The target is a bacterial HIT family protein.

Target sequence: MIAANPNCQFCTLPLSRCLRESDTCFTIHDAYPVTPLHTLIIPKRHVETYFDLNLEERRDVERHLMAERRAIITADCLVTGFNIGINCGEAAGQTVMHCHIHLIPRRSGDMDDPRGGVRGVLPDKRIY

Starting minibinder: SPPLMIEKDGVLVVDLPAYSNEEYDLFAVKYNGRWYEVYVNGDEIEGIETDEEIKELILRLAKELEALQ

Co-folded model of the target and the binder:
Amino acid sequence: MIAANPNCQFCTLPLSRCLRESDTCFTIHDAYPVTPLHTLIIPKRHVETYFDLNLEERRDVERHLMAERRAIITADCLVTGFNIGINCGEAAGQTVMHCHIHLIPRRSGDMDDPRGGVRGVLPDKRIY
Amino acid sequence: SPPLMIEKDGVLVVDLPAYSNEEYDLFAVKYNGRWYEVYVNGDEIEGIETDEEIKELILRLAKELEALQ
């Protein structure tokens, strides 16, 4: 039985609209994409962070990451990189308290200087 | 083999038909050094805030891409 919260937007999402569904996870496009085809991988079970996932769920997340990456680069050859990230806890900027993994396609020139990548979660620390 | 795309007047429009549906056609648009996820349904456009001249250009290029299908 998969845990659910009736007030959670991810628990109540009609899965007929998802990009890909598996036993424990599904994918959708982010409603506020950072870049075109910004994708979310979301466990079906209502758990708060990545650290709450069980082994089966973590393996399923990996499968979704690989499948969505392949689909994205097939659809758009200008995608030459990705950022993968998870906001775990309010201190890290999590606002929806249902675990979701961000897969963000990157294209040459999509920002002036992309060096540092995920270090940019603290903008003053991106470049060292 | 390469995906259909058009660049004109500093606007690059890339067709993403694998992610389009009956409600909208999806495009990746590069303009002013940024990339936008743009949704088109008829003459309606969502996903980019810019002046109407640029929106009209995007719509025209999107329609040209669809005509190449």

Nobody has measured binding here: every structure and outcome that follows comes from a model that predicts protein structures.

What happens when A28I puts a branched side chain on the binder's third strand?

Prediction: The design is less likely to bind than the start, by the model. A28 rests against the target's P36, whereas with isoleucine the binder has no reliable placement. There may be little room for extra bulk here. The starting design remains the incumbent, the best so far and the basis for the next replacement.

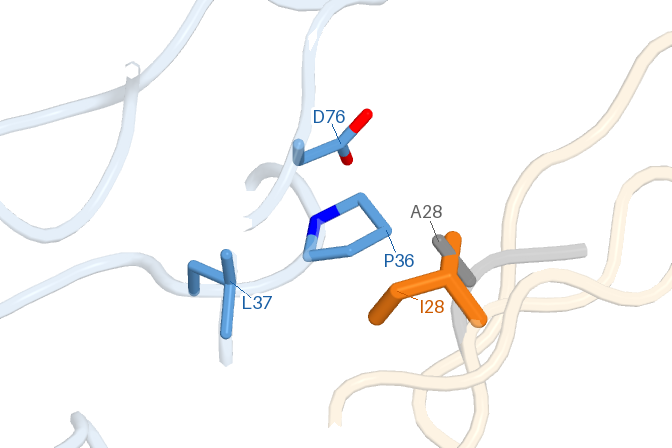
A28I beside target P36, L37 and D76, with the old side chain in gray, the new one in orange and target residues in blue. Dashes in these pictures mark polar contacts in a single prediction; some don't hold up in repeat predictions, and the text doesn't count them.

How does L16R, in a binder loop, fare?

Prediction: By the model, binding becomes less likely. L16 touches the target's L37 and D76. Arginine could in principle pair with that aspartate, but no dependable complex emerges. Giving up leucine's nonpolar contact with target L37 may cost more than the charge offers.

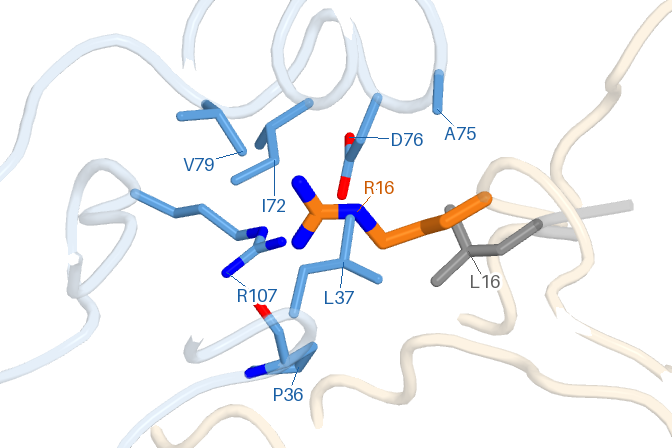
L16R overlaid on the earlier pose, near target L37, D76 and R107.

And lysine at that position, L16K?

Prediction: This design is also less likely to bind than the incumbent, the model says. Leucine's contacts with target L37 and D76 give way to an uncertain docking. A nearby acid is apparently not enough to make this a good site for a long, flexible, positive side chain.

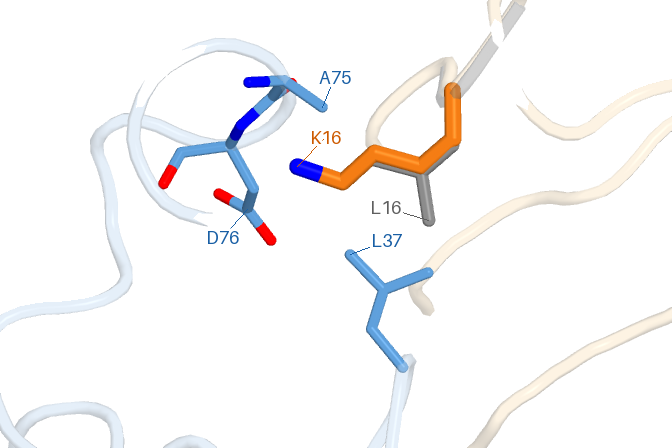
L16K superimposed on the earlier pose, with target L37, A75 and D76.

What does Y19R do to the binder?

Prediction: It lowers the modelled likelihood of binding. The loop residue Y19 lies against the target's L19, H29, L37 and A75, and the model cannot place the arginine version with confidence. This largely nonpolar patch probably suits an aromatic ring better than a charged group that must shed water to enter.

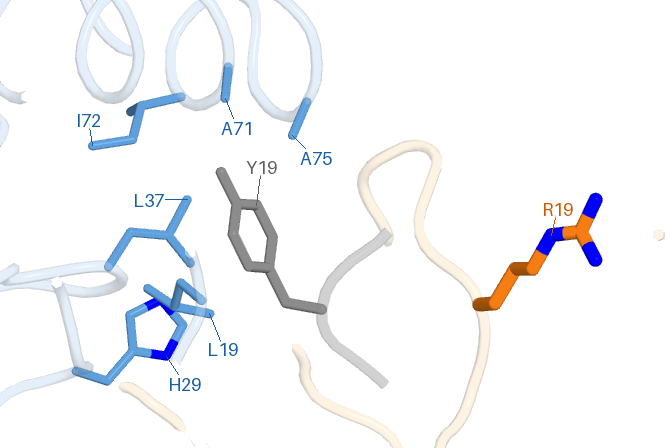
Y19R laid onto the earlier pose, among target L19, H29, L37 and A75.

What if E37D shortens an acidic side chain on the binder's fourth strand?

Prediction: The model finds binding less likely. E37 contacts target P33 and P36 and hydrogen bonds to the backbone of target L37. Aspartate has the same charge with one carbon less, and gives no trustworthy arrangement. Charge alone therefore seems insufficient, and the placement of the polar group may matter.

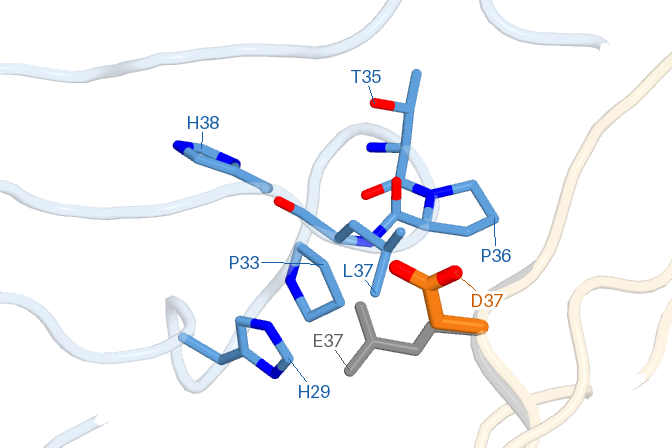
E37D overlaid on the earlier pose, near target P33, P36 and L37.

How does the binder respond to L26A on its third strand?

Prediction: It is less likely to bind, by the model. L26 only grazes target H29 and L37, yet trimming it to alanine leaves the docking unresolved. Even that light contact may count, or leucine may support the binder's own structure.

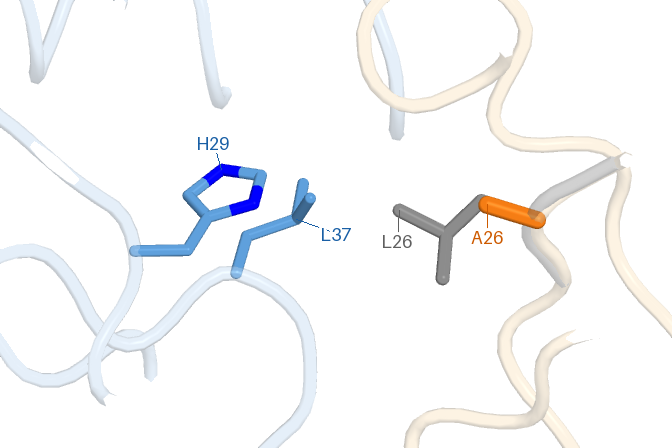
L26A superimposed on the earlier pose, beside target H29 and L37.

What about proline in the binder loop, L16P?

Prediction: Binding is less likely than for the incumbent, according to the model. Where leucine meets target L37 and D76, the proline version has no settled position. Proline reaches less far and restricts the backbone, and either could be responsible.

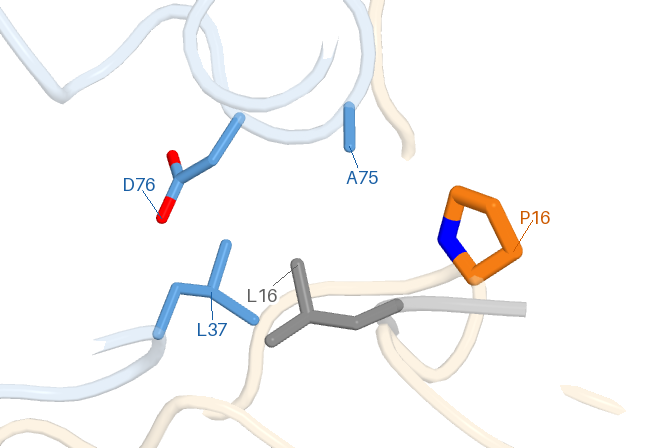
L16P laid onto the earlier pose, with target L37, A75 and D76.

What does an aromatic ring do at the same site, in L16Y?

Prediction: The design is more likely to bind, by the model. Y16 keeps leucine's contacts with target L37 and D76 and adds hydrogen bonds to target D76 and R107. Tyrosine seems to fit this mixed surface, offering a ring to the nonpolar part and a hydroxyl to the charged groups. L16Y is carried forward in the new incumbent.

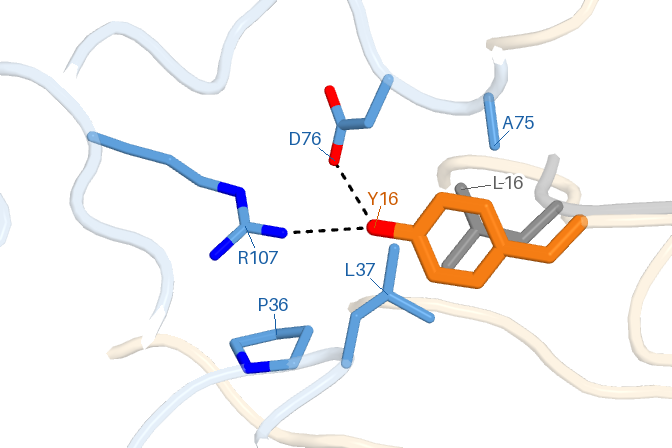
L16Y with target L37, D76 and R107.

What follows when L26S puts a small polar residue on the third strand?

Prediction: The model judges this design far less likely to bind. Binder L26 just reaches target H29 and L37, and with serine no convincing complex forms. Together with the alanine result, this suggests that the position needs bulk.

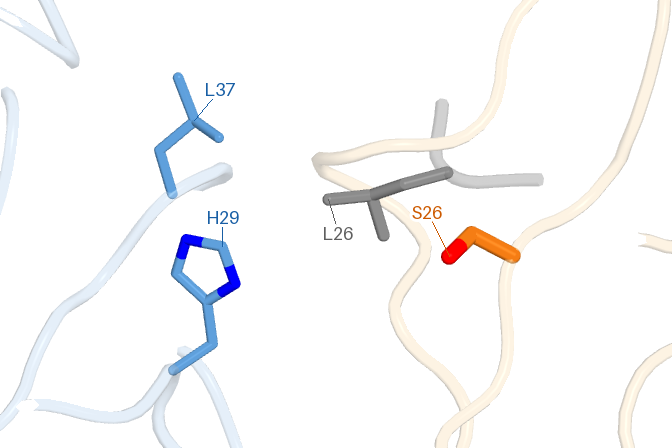
L26S next to target H29 and L37.

And a larger residue there, L26Y?

Prediction: Binding becomes far more likely, by the model. Y26 packs against target H29 and L37, which leucine only brushed, so the ring plausibly fills space that smaller residues leave open.

The binder also shifts. Its P2 now meets target C77 and L78, and its P3 meets L78. Meanwhile, binder M5 and W35 leave target L78, and binder Y19 leaves target A75. The gain may owe something to this rearrangement as well as to the ring itself. The incumbent now carries L16Y and L26Y.

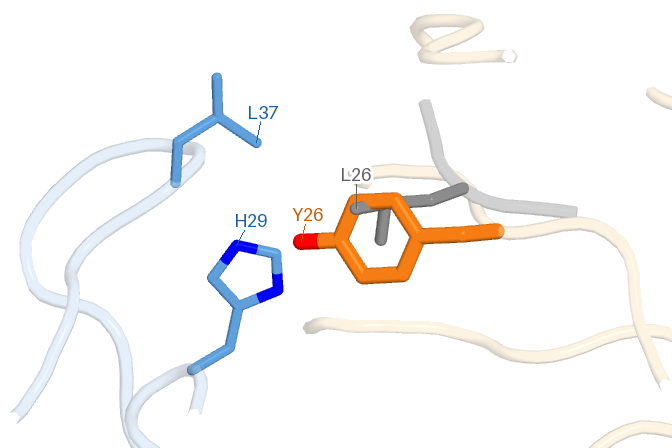
L26Y next to target H29 and L37.

What happens when Y19F removes a hydroxyl from the binder loop?

Prediction: The result is far less likely to bind, in the model's view. Y19 touches target L19, H29 and L37. F19 keeps H29 and L37 but exchanges L19 for target A75. Elsewhere, binder P3 loses target L78, and binder Y16 loses its hydrogen bond to target R107. The Y19 hydroxyl shows no hydrogen bond to the target, so its role may be indirect, perhaps in setting how the loop sits.

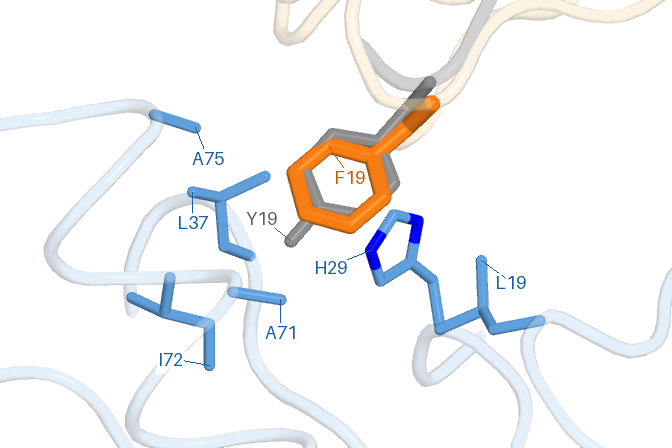
Y19F among target L19, H29, L37 and A75.

How does a neutral amide on the fourth strand, E37N, compare?

Prediction: By the model, this design is far more likely to bind. In the incumbent's shifted pose, binder E37 simply leans on target H29. N37 instead hydrogen bonds to the backbone of target D30. Binder W35 gains contact with target P33, while binder A28 loses target P36.

A short amide seems well placed to meet the backbone, and removing a negative charge near D30 may help too. Aspartate is about the same size but was tried in the starting design, so it offers no clean comparison. E37N joins L16Y and L26Y in the incumbent.

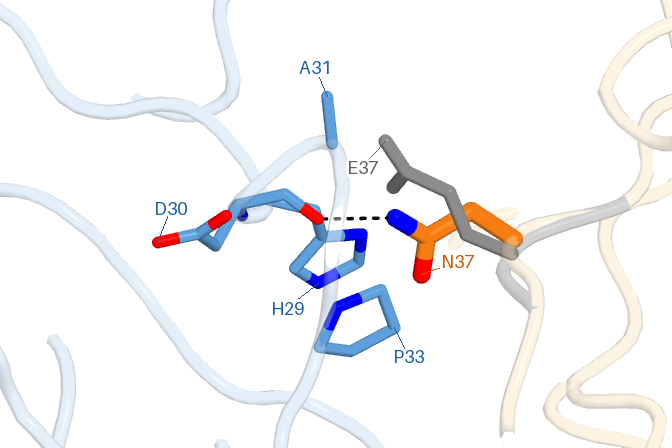
E37N with target H29, D30, A31 and P33.

What comes of exchanging the loop's tyrosine for glutamine, Y16Q?

Prediction: The modelled chance of binding falls steeply. Binder Y16 now lies against target P36, L37 and D76 and hydrogen bonds to D76 and R107. Q16 retains only the packing with L37 and the bond to D76. A polar tip alone apparently cannot replace a broad, rigid ring that holds its hydroxyl within reach of both charged partners.

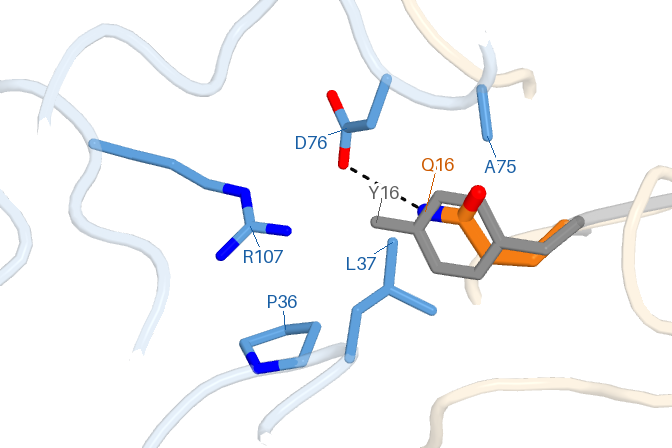
Y16Q near target P36, L37, D76 and R107.

What is the effect of W35Q on the binder's fourth strand?

Prediction: The design is less likely to bind, the model says. W35 covers target P33 and P36. Q35 touches both and also target T35, while binder Y16 picks up target A75. Aromatic faces generally pair well with proline rings, so glutamine may reach more neighbors while packing less effectively against them.

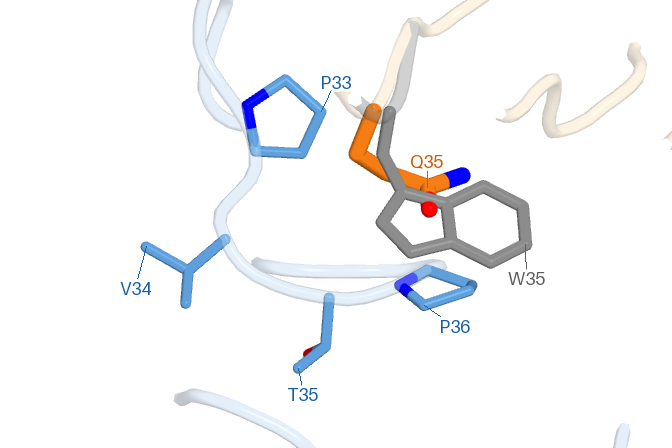
W35Q beside target P33, V34, T35 and P36.

What if N37Q lengthens the binder's amide by one carbon?

Prediction: Binding is less likely, by the model. Q37 preserves the hydrogen bond to the backbone of target D30, adds one to target H38 and touches target H29 and P33. Binder A28 also regains target P36. These contacts do not explain the decline, though a longer side chain may cost more to hold still.

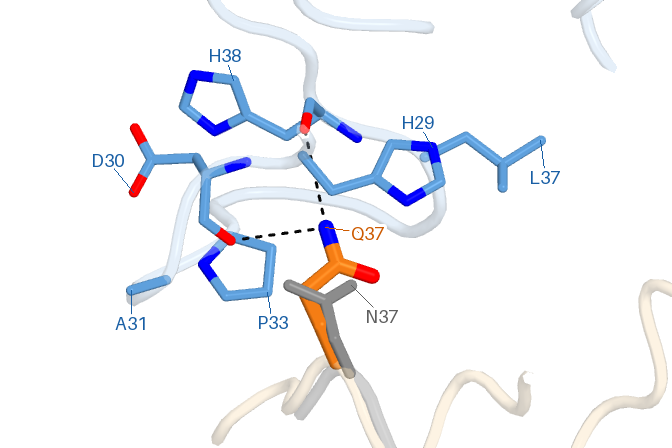
N37Q with target H29, D30, P33 and H38.

How does tyrosine fare at that position, in N37Y?

Prediction: The model rates it far less likely to bind than the incumbent. Y37 lies against target H29, P33 and L37, and trades the backbone hydrogen bond at target D30 for bonds at target L37 and H38. Binder Y26 gains a hydrogen bond to target H29 but loses its packing with target L37. The large ring may be intruding on a surface that Y26 already uses well.

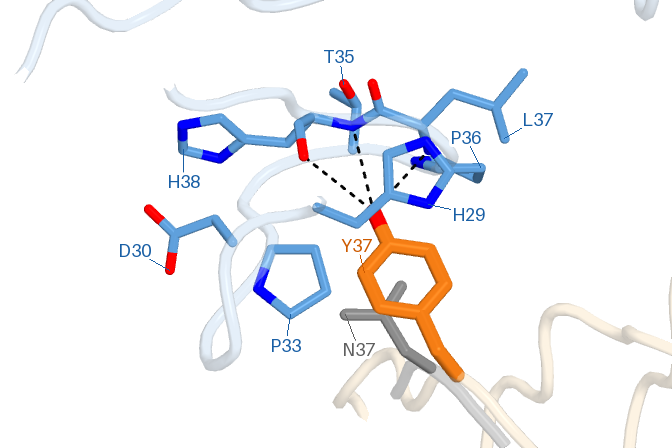
N37Y among target H29, D30, P33, L37 and H38.

What does E46Y change on the binder's fifth strand?

Prediction: The design is about as likely to bind as the incumbent, by the model. E46 forms a salt bridge with target R17, while Y46 makes no lasting contact. Binder Y39 also loses R17, and binder A28 regains target P36. The salt bridge may contribute little, as is common for charge pairs exposed to water, or the changes may offset each other. The incumbent keeps E46.

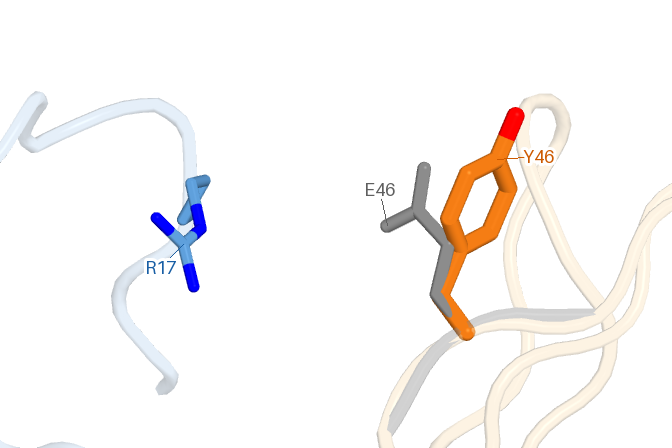
E46Y near target R17.

What about a larger aromatic on the fourth strand, Y39W?

Prediction: The modelled likelihood of binding is essentially unchanged. Both tyrosine and tryptophan rest against target R17, and either ring can presumably offer a face to the positive charge. Binder Y19 gains target A75 and binder A28 gains target P36, with no evident net benefit. The incumbent keeps Y39.

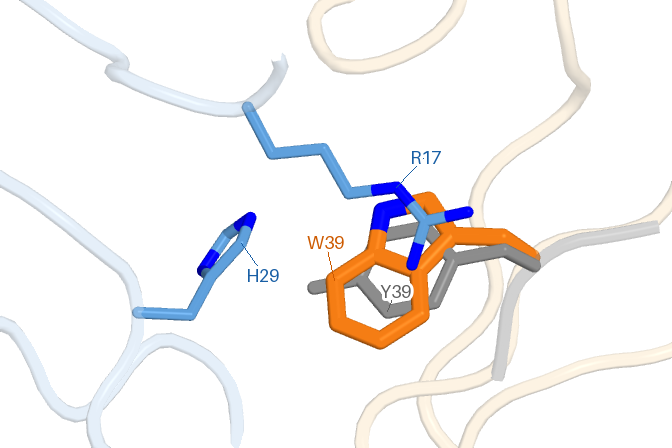
Y39W beside target R17 and H29.

The best design overall carries L16Y, L26Y and E37N. By the model, it is far more likely to bind than the start, and its interface is predicted with confidence.

Final sequence: SPPLMIEKDGVLVVDYPAYSNEEYDYFAVKYNGRWYNVYVNGDEIEGIETDEEIKELILRLAKELEALQ

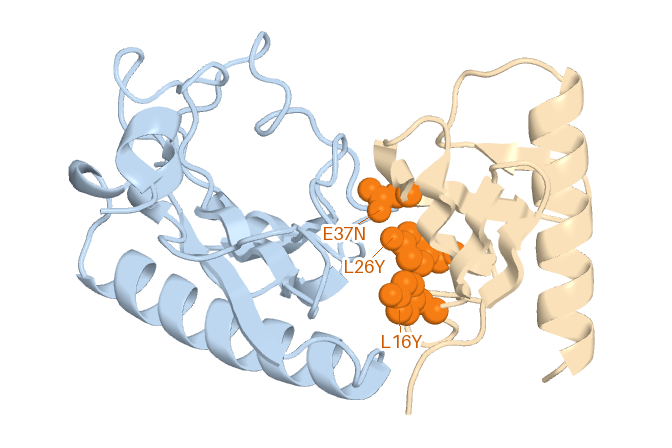
The whole final complex, with the target in pale blue, the binder in pale orange and the side chains that differ from the start as orange spheres.

Against this target, the predictions favor a cluster of binder tyrosines around the target's L37. Y16 combines ring packing with hydrogen bonds to target D76 and R107, Y26 reaches target H29 and L37, and Y19 covers target L19, H29 and L37. On the binder's fourth strand, they favor a short, neutral amide at 37 to meet the backbone of target D30, and tryptophan at 35 over target P33 and P36. The binder's first three residues also lie along target D76, C77 and L78, though no replacement tests them. Binder positions 39 and 46, near target R17, look more tolerant.

The predictions argue against positive charge, proline or glutamine at binder position 16, arginine or even phenylalanine at 19, small residues at 26, isoleucine at 28, glutamine at 35, and acidic or larger side chains at 37. Extra contacts alone are a poor guide: the model prefers rings on this target's nonpolar patches and polar groups of just the length needed to reach their partners.